Designing a minibinder against a MarR family regulator

The target is a MarR family winged helix-turn-helix transcriptional regulator from Sphingorhabdus sp., possibly one domain of it: MSNRFQITALTKRLTPSVGRDLAPKCDAAPTGTELQSFIKMLLKFQHDKFKFFDPAVLSGPSWEILLDTTEASLRGEAIPASAASATTLVPLSTALRHVNNLVDAGLVRRWIDPTDKRRTSLELEPHALVAMQRYLESAWKLQRQVG

The starting binder has 75 residues: SEARRRLYERFAAAGRDSPSAARGFISYLRGSARRGLPPPSEERVRENRELIRNLFPEFAPELLRVLDEAERRAQ

The two are predicted to dock like this:
């Protein structure tokens, strides 16, 4: 598990794929003012999640797992718990500890896949999905204003 | 449970849902019902209906119809 994979995944998360479809195609580097505005947006994204979620729950890998589970839930899907390692770029045992924290906080539920009893799946609790949707709508509006 | 109740109260105070939020929640409800595990209990059915009415008031009739259909298929 290399730092290069963590940097690449983090870069993809900070430069969202939605931006590819919605942001103008800019070949020029941002101005200093544009970069300052972008940094303020990123900081506000981090701070705004605490309007809905306990900061003690959402450190680092837990937030990334919650985002990944939310994306699947919006498609009507669950994710395998083992996918948390790939998403967070930490060892599987570490990722599963963060999954446990999310389950204990009542944000995620976990069950054994009936078609493969060695496989555990994750799904958001309903109230957690609604909280994520409120946060994502707020972040979406903010992203458009900075543009 | 107390933490969850405070979260619901913040949710209700934070404002109104949107059509896209309601559609995302419908997709979630249908996916959850399709997996069918664990089977919904009467308590879970009541909790889901309370959630819908409190957090998606403009879309509650449509969401409740979707939930009713999904729960029947899961039974």
């Amino acid at each position: 598990m290399s730092n290069r994979f963590q940097i690449t995944a983090l870069t993809k998360r900070l430069t969202p794929s939605v931006g590819r479809d919605l942001a103008p195609k800019c070949d020029a580097a941002p101005t200093g003012t544009e970069l300052q505005s972008f940094i303020k947006m990123l900081l506000k994204f981090q701070h705004d999640k605490f309007k809905f979620f306990d900061p003690a729950v959402l450190s680092g890998p837990s937030w990334e797992i919650l985002l990944d589970t939310t994306e699947a839930s919006l498609r009507g899907e669950a994710i395998p718990a083992s996918a948390a390692s790939a998403t967070t770029l930490v060892p599987l045992s570490t990722a599963l500890r963060h999954v446990n924290n999310l389950v204990d906080a009542g944000l995620v539920r976990r069950w054994i896949d009936p078609t493969d009893k060695r496989r555990t799946s994750l799904e958001l609790e309903p109230h957690a999905l609604v909280a994520m949707q409120r946060y994502l709508e707020s972040a979406w509006k903010l992203q458009r204003q900075v543009g | 449970s107390e933490a969850r109740r405070r979260l619901y109260e913040r949710f209700a105070a934070a404002g109104r849902d949107s059509p896209s939020a309601a559609r995302g929640f419908i997709s979630y409800l249908r996916g959850s019902a399709r997996r069918g595990l664990p089977p919904p209990s009467e308590e879970r059915v009541r909790e889901n209906r309370e959630l819908i009415r409190n957090l998606f008031p403009e879309f509650a009739p449509e969401l409740l119809r979707v939930l009713d259909e999904a729960e029947r298929r899961a039974q």

The site centers on a target helix bearing P126, H127, L129, V130, A131, Q133, R134 and E137. Nearby lie target F52, a loop from G76 to A78, and strands carrying R109, W111, E123 and L124. The binder meets this surface with three helices and their loops. All structures and binding changes here are computed predictions, unconfirmed by measurement.

Each variant mutates the current lead, initially the starting binder, and is compared with it. Mutations are carried forward only when a variant takes the lead.

1. R4Q+D17N+S18K. Binder R4 and D17 graze target H127 and R134 respectively, and S18 hydrogen-bonds to target E137. Predicted affinity falls, and no reliable pose emerges. Losing the serine's hydrogen bond may matter, but the three mutations cannot be separated.

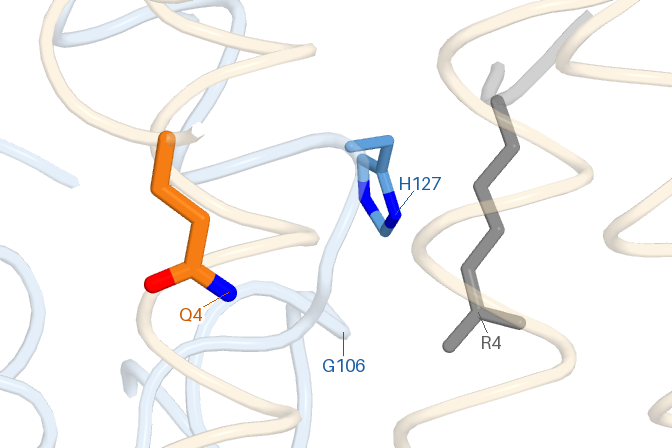
R4Q near target G106 and H127, laid onto the lead's pose, with the old side chain gray, the new one orange and target residues blue. Dashes in these pictures mark polar contacts in a single prediction; some don't hold up in repeat predictions, and the text doesn't count them.

2. G31A+R35H+P38S. Binder G31 brushes target G76, and P38 has no steady partner. R35 hydrogen-bonds to the target G76 backbone, lies against E77, A78 and W111, and forms a salt bridge with E123. The variant is inferior by the score and cannot be placed confidently. Histidine, shorter and mostly neutral, probably cannot replace arginine's network, though the other mutations may contribute.

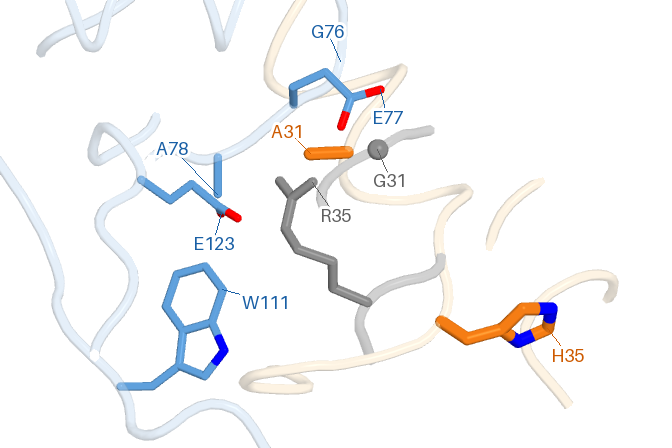
R35H and G31A on the lead's pose, with target G76, E77, A78, W111 and E123.

3. Y28M. This helix 2 tyrosine rests on target E123, L124, P126 and L129 and hydrogen-bonds to the L124 backbone. Computed binding goes down, leaving the pose uncertain. Methionine is hydrophobic, but it lacks the flat ring and hydroxyl that seem to suit this spot.

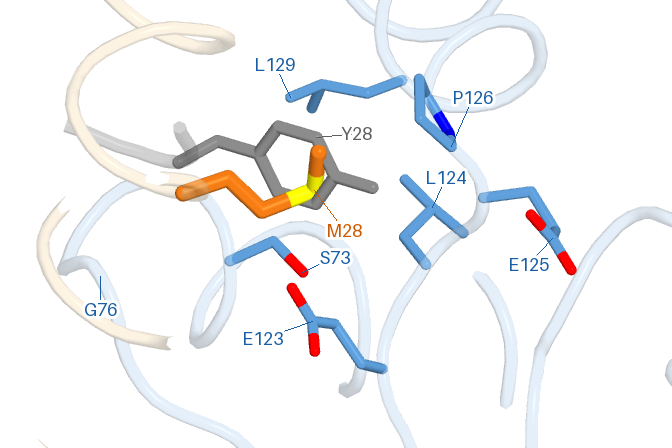
Y28M with target S73, G76, E123 to P126, and L129.

4. F11L. In helix 1, F11 presses against target F52, V130, A131 and R134. Predicted affinity rises sharply, and the variant becomes the current lead. Leucine keeps the three hydrophobic partners and gives up R134, while binder L7 gains contact with target H127. The smaller side chain may let the helix settle more comfortably.

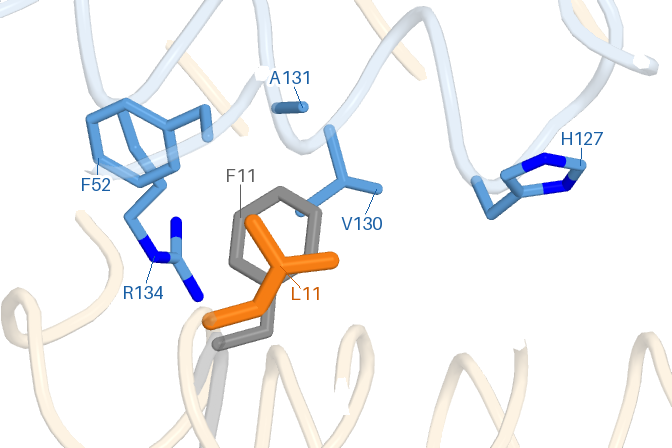
F11L with target F52, H127, V130, A131 and R134.

5. R44K. In helix 3, R44 forms a salt bridge with target E125 but sits near the like-charged target R109. The variant is superior by the score and takes the lead. Lysine only skims E125, and binder Y28 gains a hydrogen bond to R109. Less repulsion from R109 may help in this particular design.

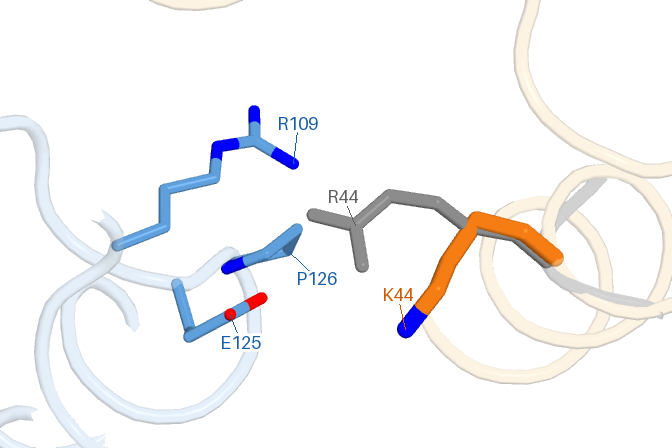
R44K with target R109, E125 and P126.

6. A14L+R16W+Y28E. Binder A14 touches target F52, and R16 brushes R134 and E137. Y28 holds its patch around target L124, now including S73 and R109. By the model, the variant is far less likely to bind, and it has no dependable pose. A carboxylate beside hydrophobic residues and target E123 looks unfavorable, but two bulky substitutions arrive with it.

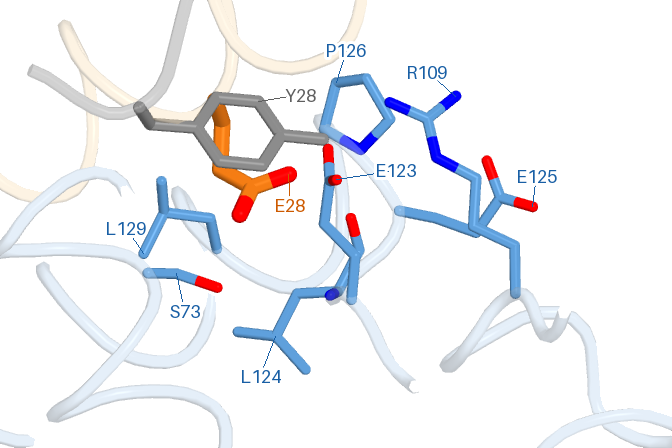
Y28E on the lead's pose, with target S73, R109, E123 to P126, and L129.

7. L7Q. This helix 1 leucine leans on target H127. Computed binding drops steeply, and the binder's placement becomes uncertain. The current lead may rely on this nonpolar contact to seat helix 1.

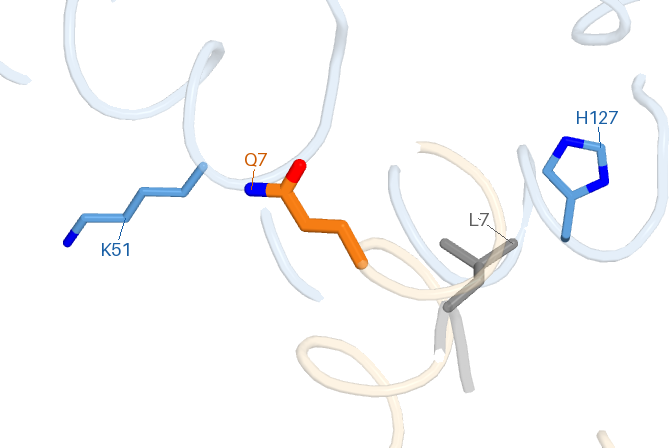
L7Q with target K51 and H127.

8. A21R+L37R+L55Q. Binder A21 makes a backbone hydrogen bond to target Q133, and L37 rests on W111. L55 contacts target V130 and bonds to R134 through its backbone. Predicted affinity rises, so all three mutations enter the current lead.

R21 keeps the backbone bond, lies along target Q133, R134 and E137, and forms a salt bridge with E137. R37 retains target W111 and pairs with E123, despite lying against the positive R109. Q55 keeps target V130 and hydrogen-bonds to R134. Elsewhere, binder R4 and Y8 gain target H127, and L7 gains F52. The new charge pairs plausibly help, but no single mutation can be credited.

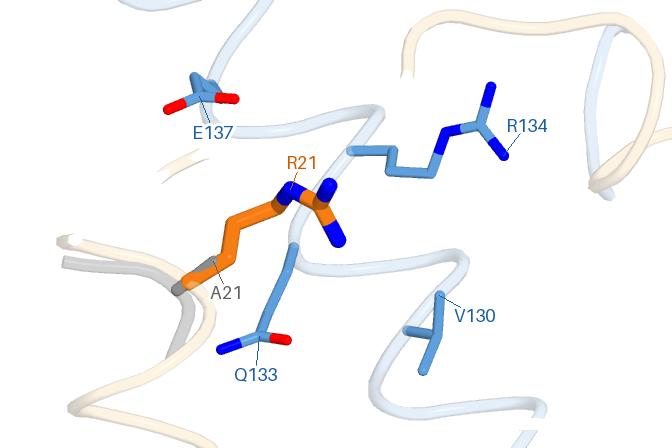
A21R with target V130, Q133, R134 and E137.

9. L7Q. In the new lead, L7 touches both target F52 and H127. This time computed binding is essentially unchanged, and the lead stays. Glutamine finds no steady partner, so the contacts added in variant 8 may make the leucine dispensable. A mutation's cost depends on the rest of the design.

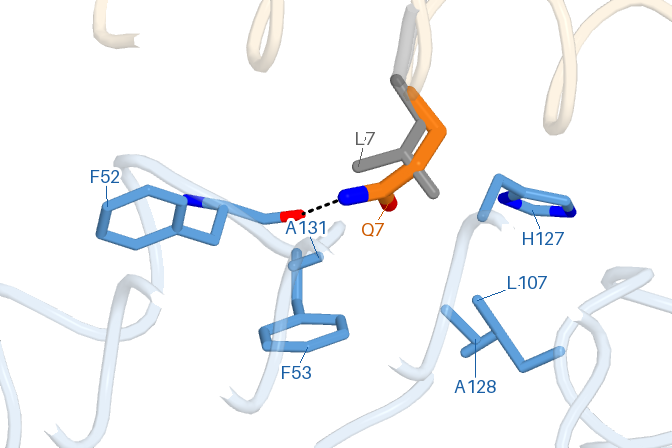
L7Q with target F52, F53, L107, H127, A128 and A131.

10. G24E. This helix 2 glycine lies just within reach of target L74 and Q133. The variant is far inferior by the score, with no trustworthy pose. There may be little room for a side chain here, particularly a charged one.

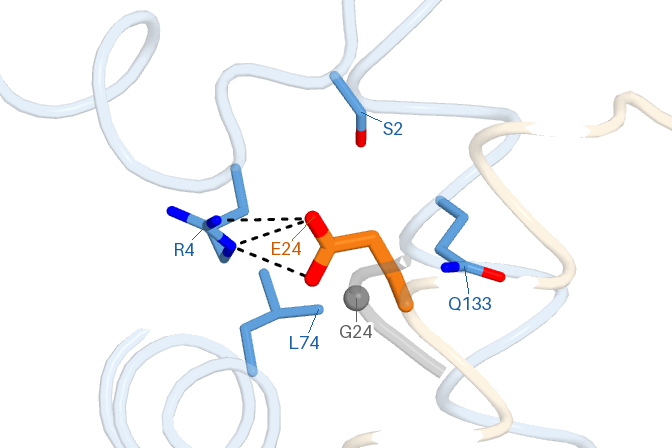
G24E with target S2, R4, L74 and Q133.

11. R16P. This loop arginine has no lasting contact with the target. Predicted affinity holds level, and the lead is retained. Proline makes no steady contact either, and the loop apparently tolerates its rigidity.

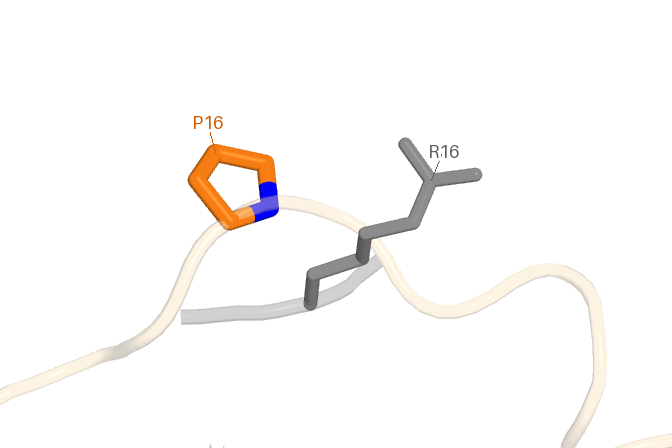
R16P, with no target residue close enough to draw.

12. L51T. In helix 3, L51 covers target P126, H127 and V130. Computed binding goes down. Threonine reaches only H127, and binder R4 and L7 lose H127 while R10 loses target F52. Binder R35 gains a salt bridge with target E77, but this evidently does not compensate. The shorter, more polar side chain probably leaves the hydrophobic patch underfilled.

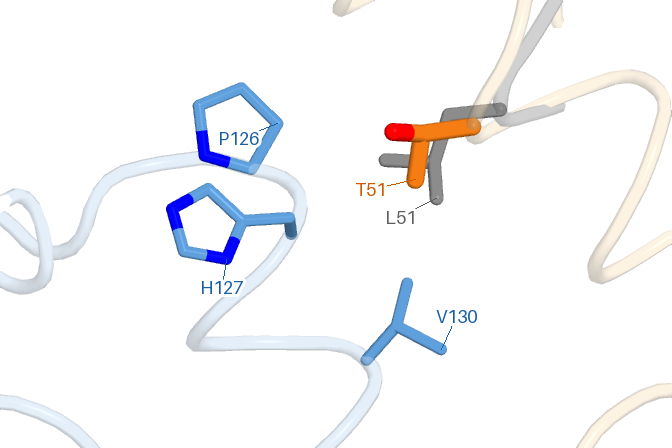
L51T with target P126, H127 and V130.

13. A14L+K44E+N48D. Binder A14 touches target F52 and makes a backbone hydrogen bond to R134. K44 pairs with target E125, and N48 rests on P126. The model makes this variant much less likely to bind. L14 and E44 have no steady partners, D48 stays on P126, and binder L11 loses its backbone bond to R134. Both new acids could be repelled by target E125, but this variant cannot distinguish that from the leucine's effect.

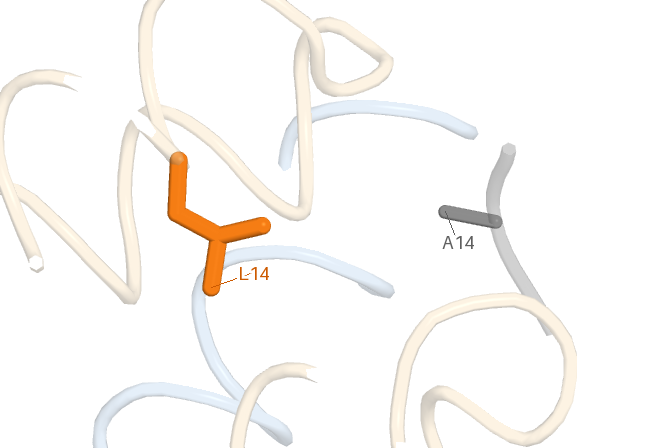
A14L, with the old binder laid onto the new pose and no target residue close enough to draw.

14. A14L. Now only the alanine that meets target F52 and R134 changes. Predicted affinity falls sharply. Leucine keeps neither contact, and binder R4, L7 and R10 lose their hold on target H127 or F52. Its bulk probably displaces helix 1 and the adjoining loop. This mutation alone could account for the losses in variants 6 and 13.

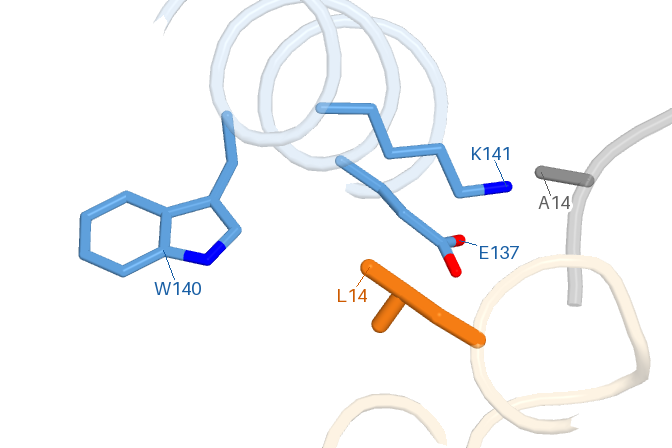
A14L, with the old binder laid onto the new pose, near target E137, W140 and K141.

15. R37P. This loop arginine lies against target R109 and W111 and forms a salt bridge with E123. Computed binding goes down steeply, and no convincing pose remains. Proline removes the charge and reach, and may also distort the loop. Since the earlier leads had leucine here, lost charge may not be the whole explanation.

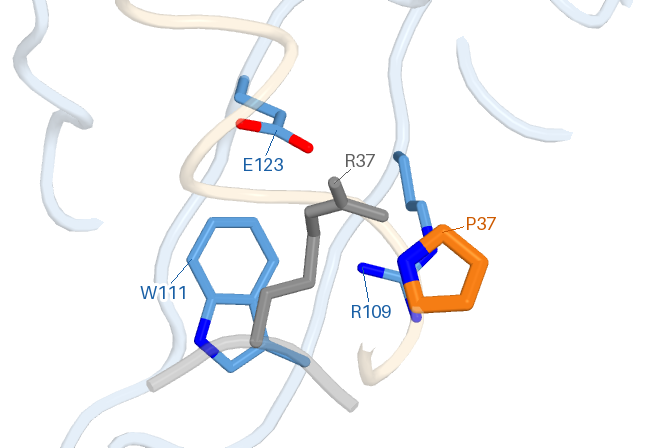
R37P on the lead's pose, with target R109, W111 and E123.

16. Y8I. This helix 1 tyrosine contacts target H127. The two designs are about equal by the score, so the lead stands. Isoleucine keeps H127, suggesting that a ring is unnecessary. Other changes may cancel out: binder L7, R10 and L11 gain target A128, D54 and H127 respectively, while L11 loses its bond to R134 and P38 loses W111.

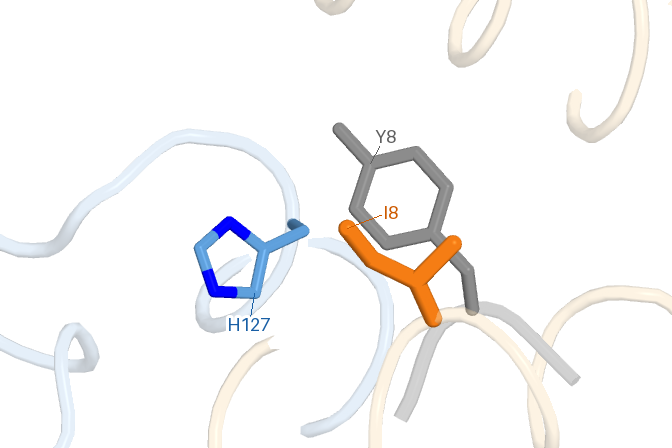
Y8I with target H127.

17. L7Q+G24E+N48D. Binder L7 contacts target F52 and H127, G24 grazes L74 and Q133, and N48 touches P126. By the model, binding becomes far less likely, and the pose is unresolved. G24E is the likeliest cause, since alone it produces a large loss while L7Q is neutral in this lead. The effect of N48D remains unknown.

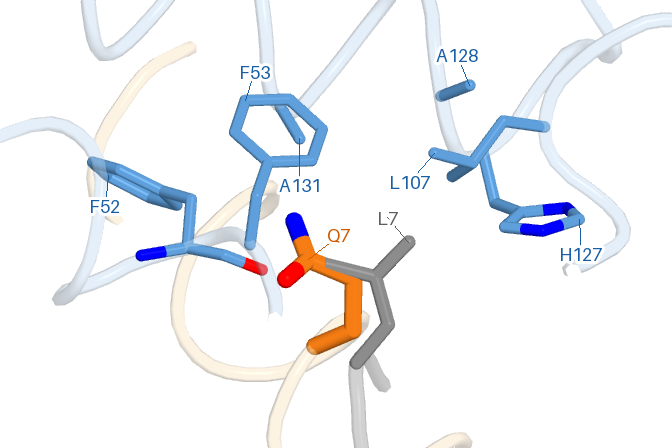
L7Q on the lead's pose, with target F52, F53, L107, H127, A128 and A131.

18. K44R. The lysine, now in a salt bridge with target E125, reverts to arginine. Predicted affinity hardly moves, and lysine stays. Arginine keeps the bridge, and binder L11 gains target H127. Lysine's advantage in variant 5 therefore seems specific to that earlier design.

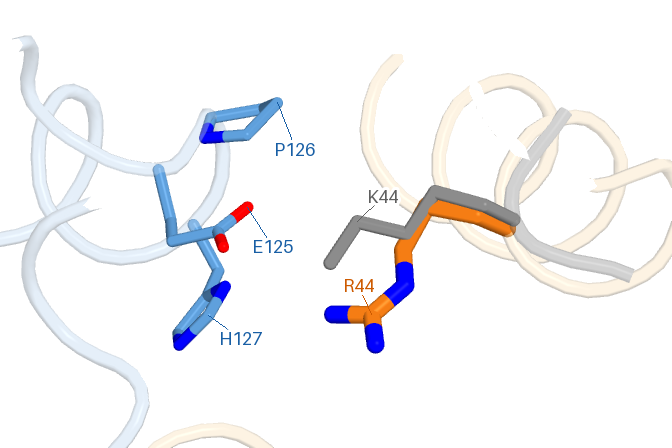
K44R with target E125, P126 and H127.

19. F25Y. In helix 2, F25 sits on target P126, L129 and V130. Computed binding stays about the same, and the lead is kept. Tyrosine retains L129 and V130 but loses P126, and its hydroxyl brings no evident benefit.

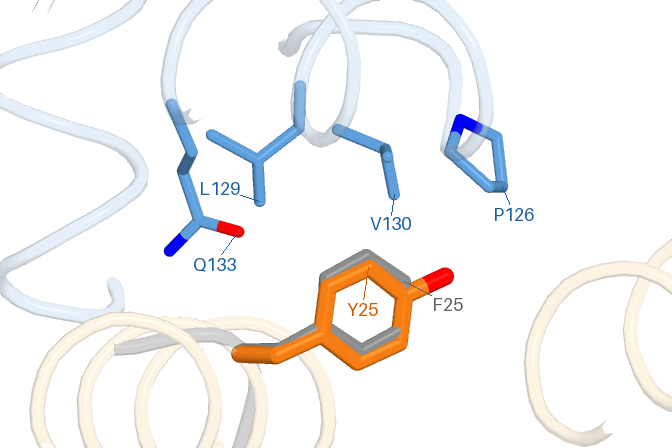
F25Y with target P126, L129, V130 and Q133.

The best design overall is variant 8, carrying F11L+A21R+L37R+R44K+L55Q. It is far superior to the start by the score, and its interface is predicted with confidence: SEARRRLYERLAAAGRDSPSRARGFISYLRGSARRGRPPPSEEKVRENRELIRNQFPEFAPELLRVLDEAERRAQ

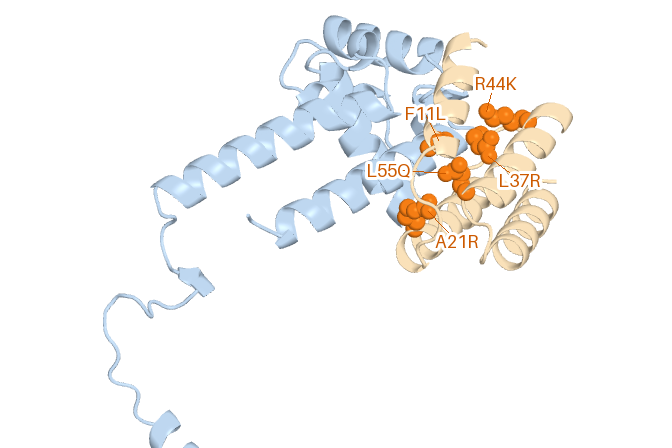
The whole final complex, with the target pale blue, the binder pale orange and side chains that differ from the start as orange spheres.

The predictions favor a hydrophobic center over target F52, P126, L129, V130 and A131. In the binder, this means leucine rather than phenylalanine at 11, leucine rather than threonine at 51, and either phenylalanine or tyrosine at 25. Tyrosine at 28 supplies both packing and a hydrogen bond to the target L124 backbone.

Around that center, the favored design sets positive side chains against the target's glutamates: arginine at 21 for E137, arginines at 35 and 37 for E123, and lysine or arginine at 44 for E125. Binder S18 and Q55 add hydrogen bonds to target E137 and R134. The evidence for positions 18, 21, 35 and 55 comes only from combined mutations.

The predictions also favor keeping alanine at 14 and glycine at 24, where space appears tight. Avoid leucine at 14, glutamate at 24, methionine at 28 and proline at 37. Binder positions 8 and 16 tolerate the single substitutions tried in the best design, while position 7 accepts glutamine only once the surrounding interface is more extensive.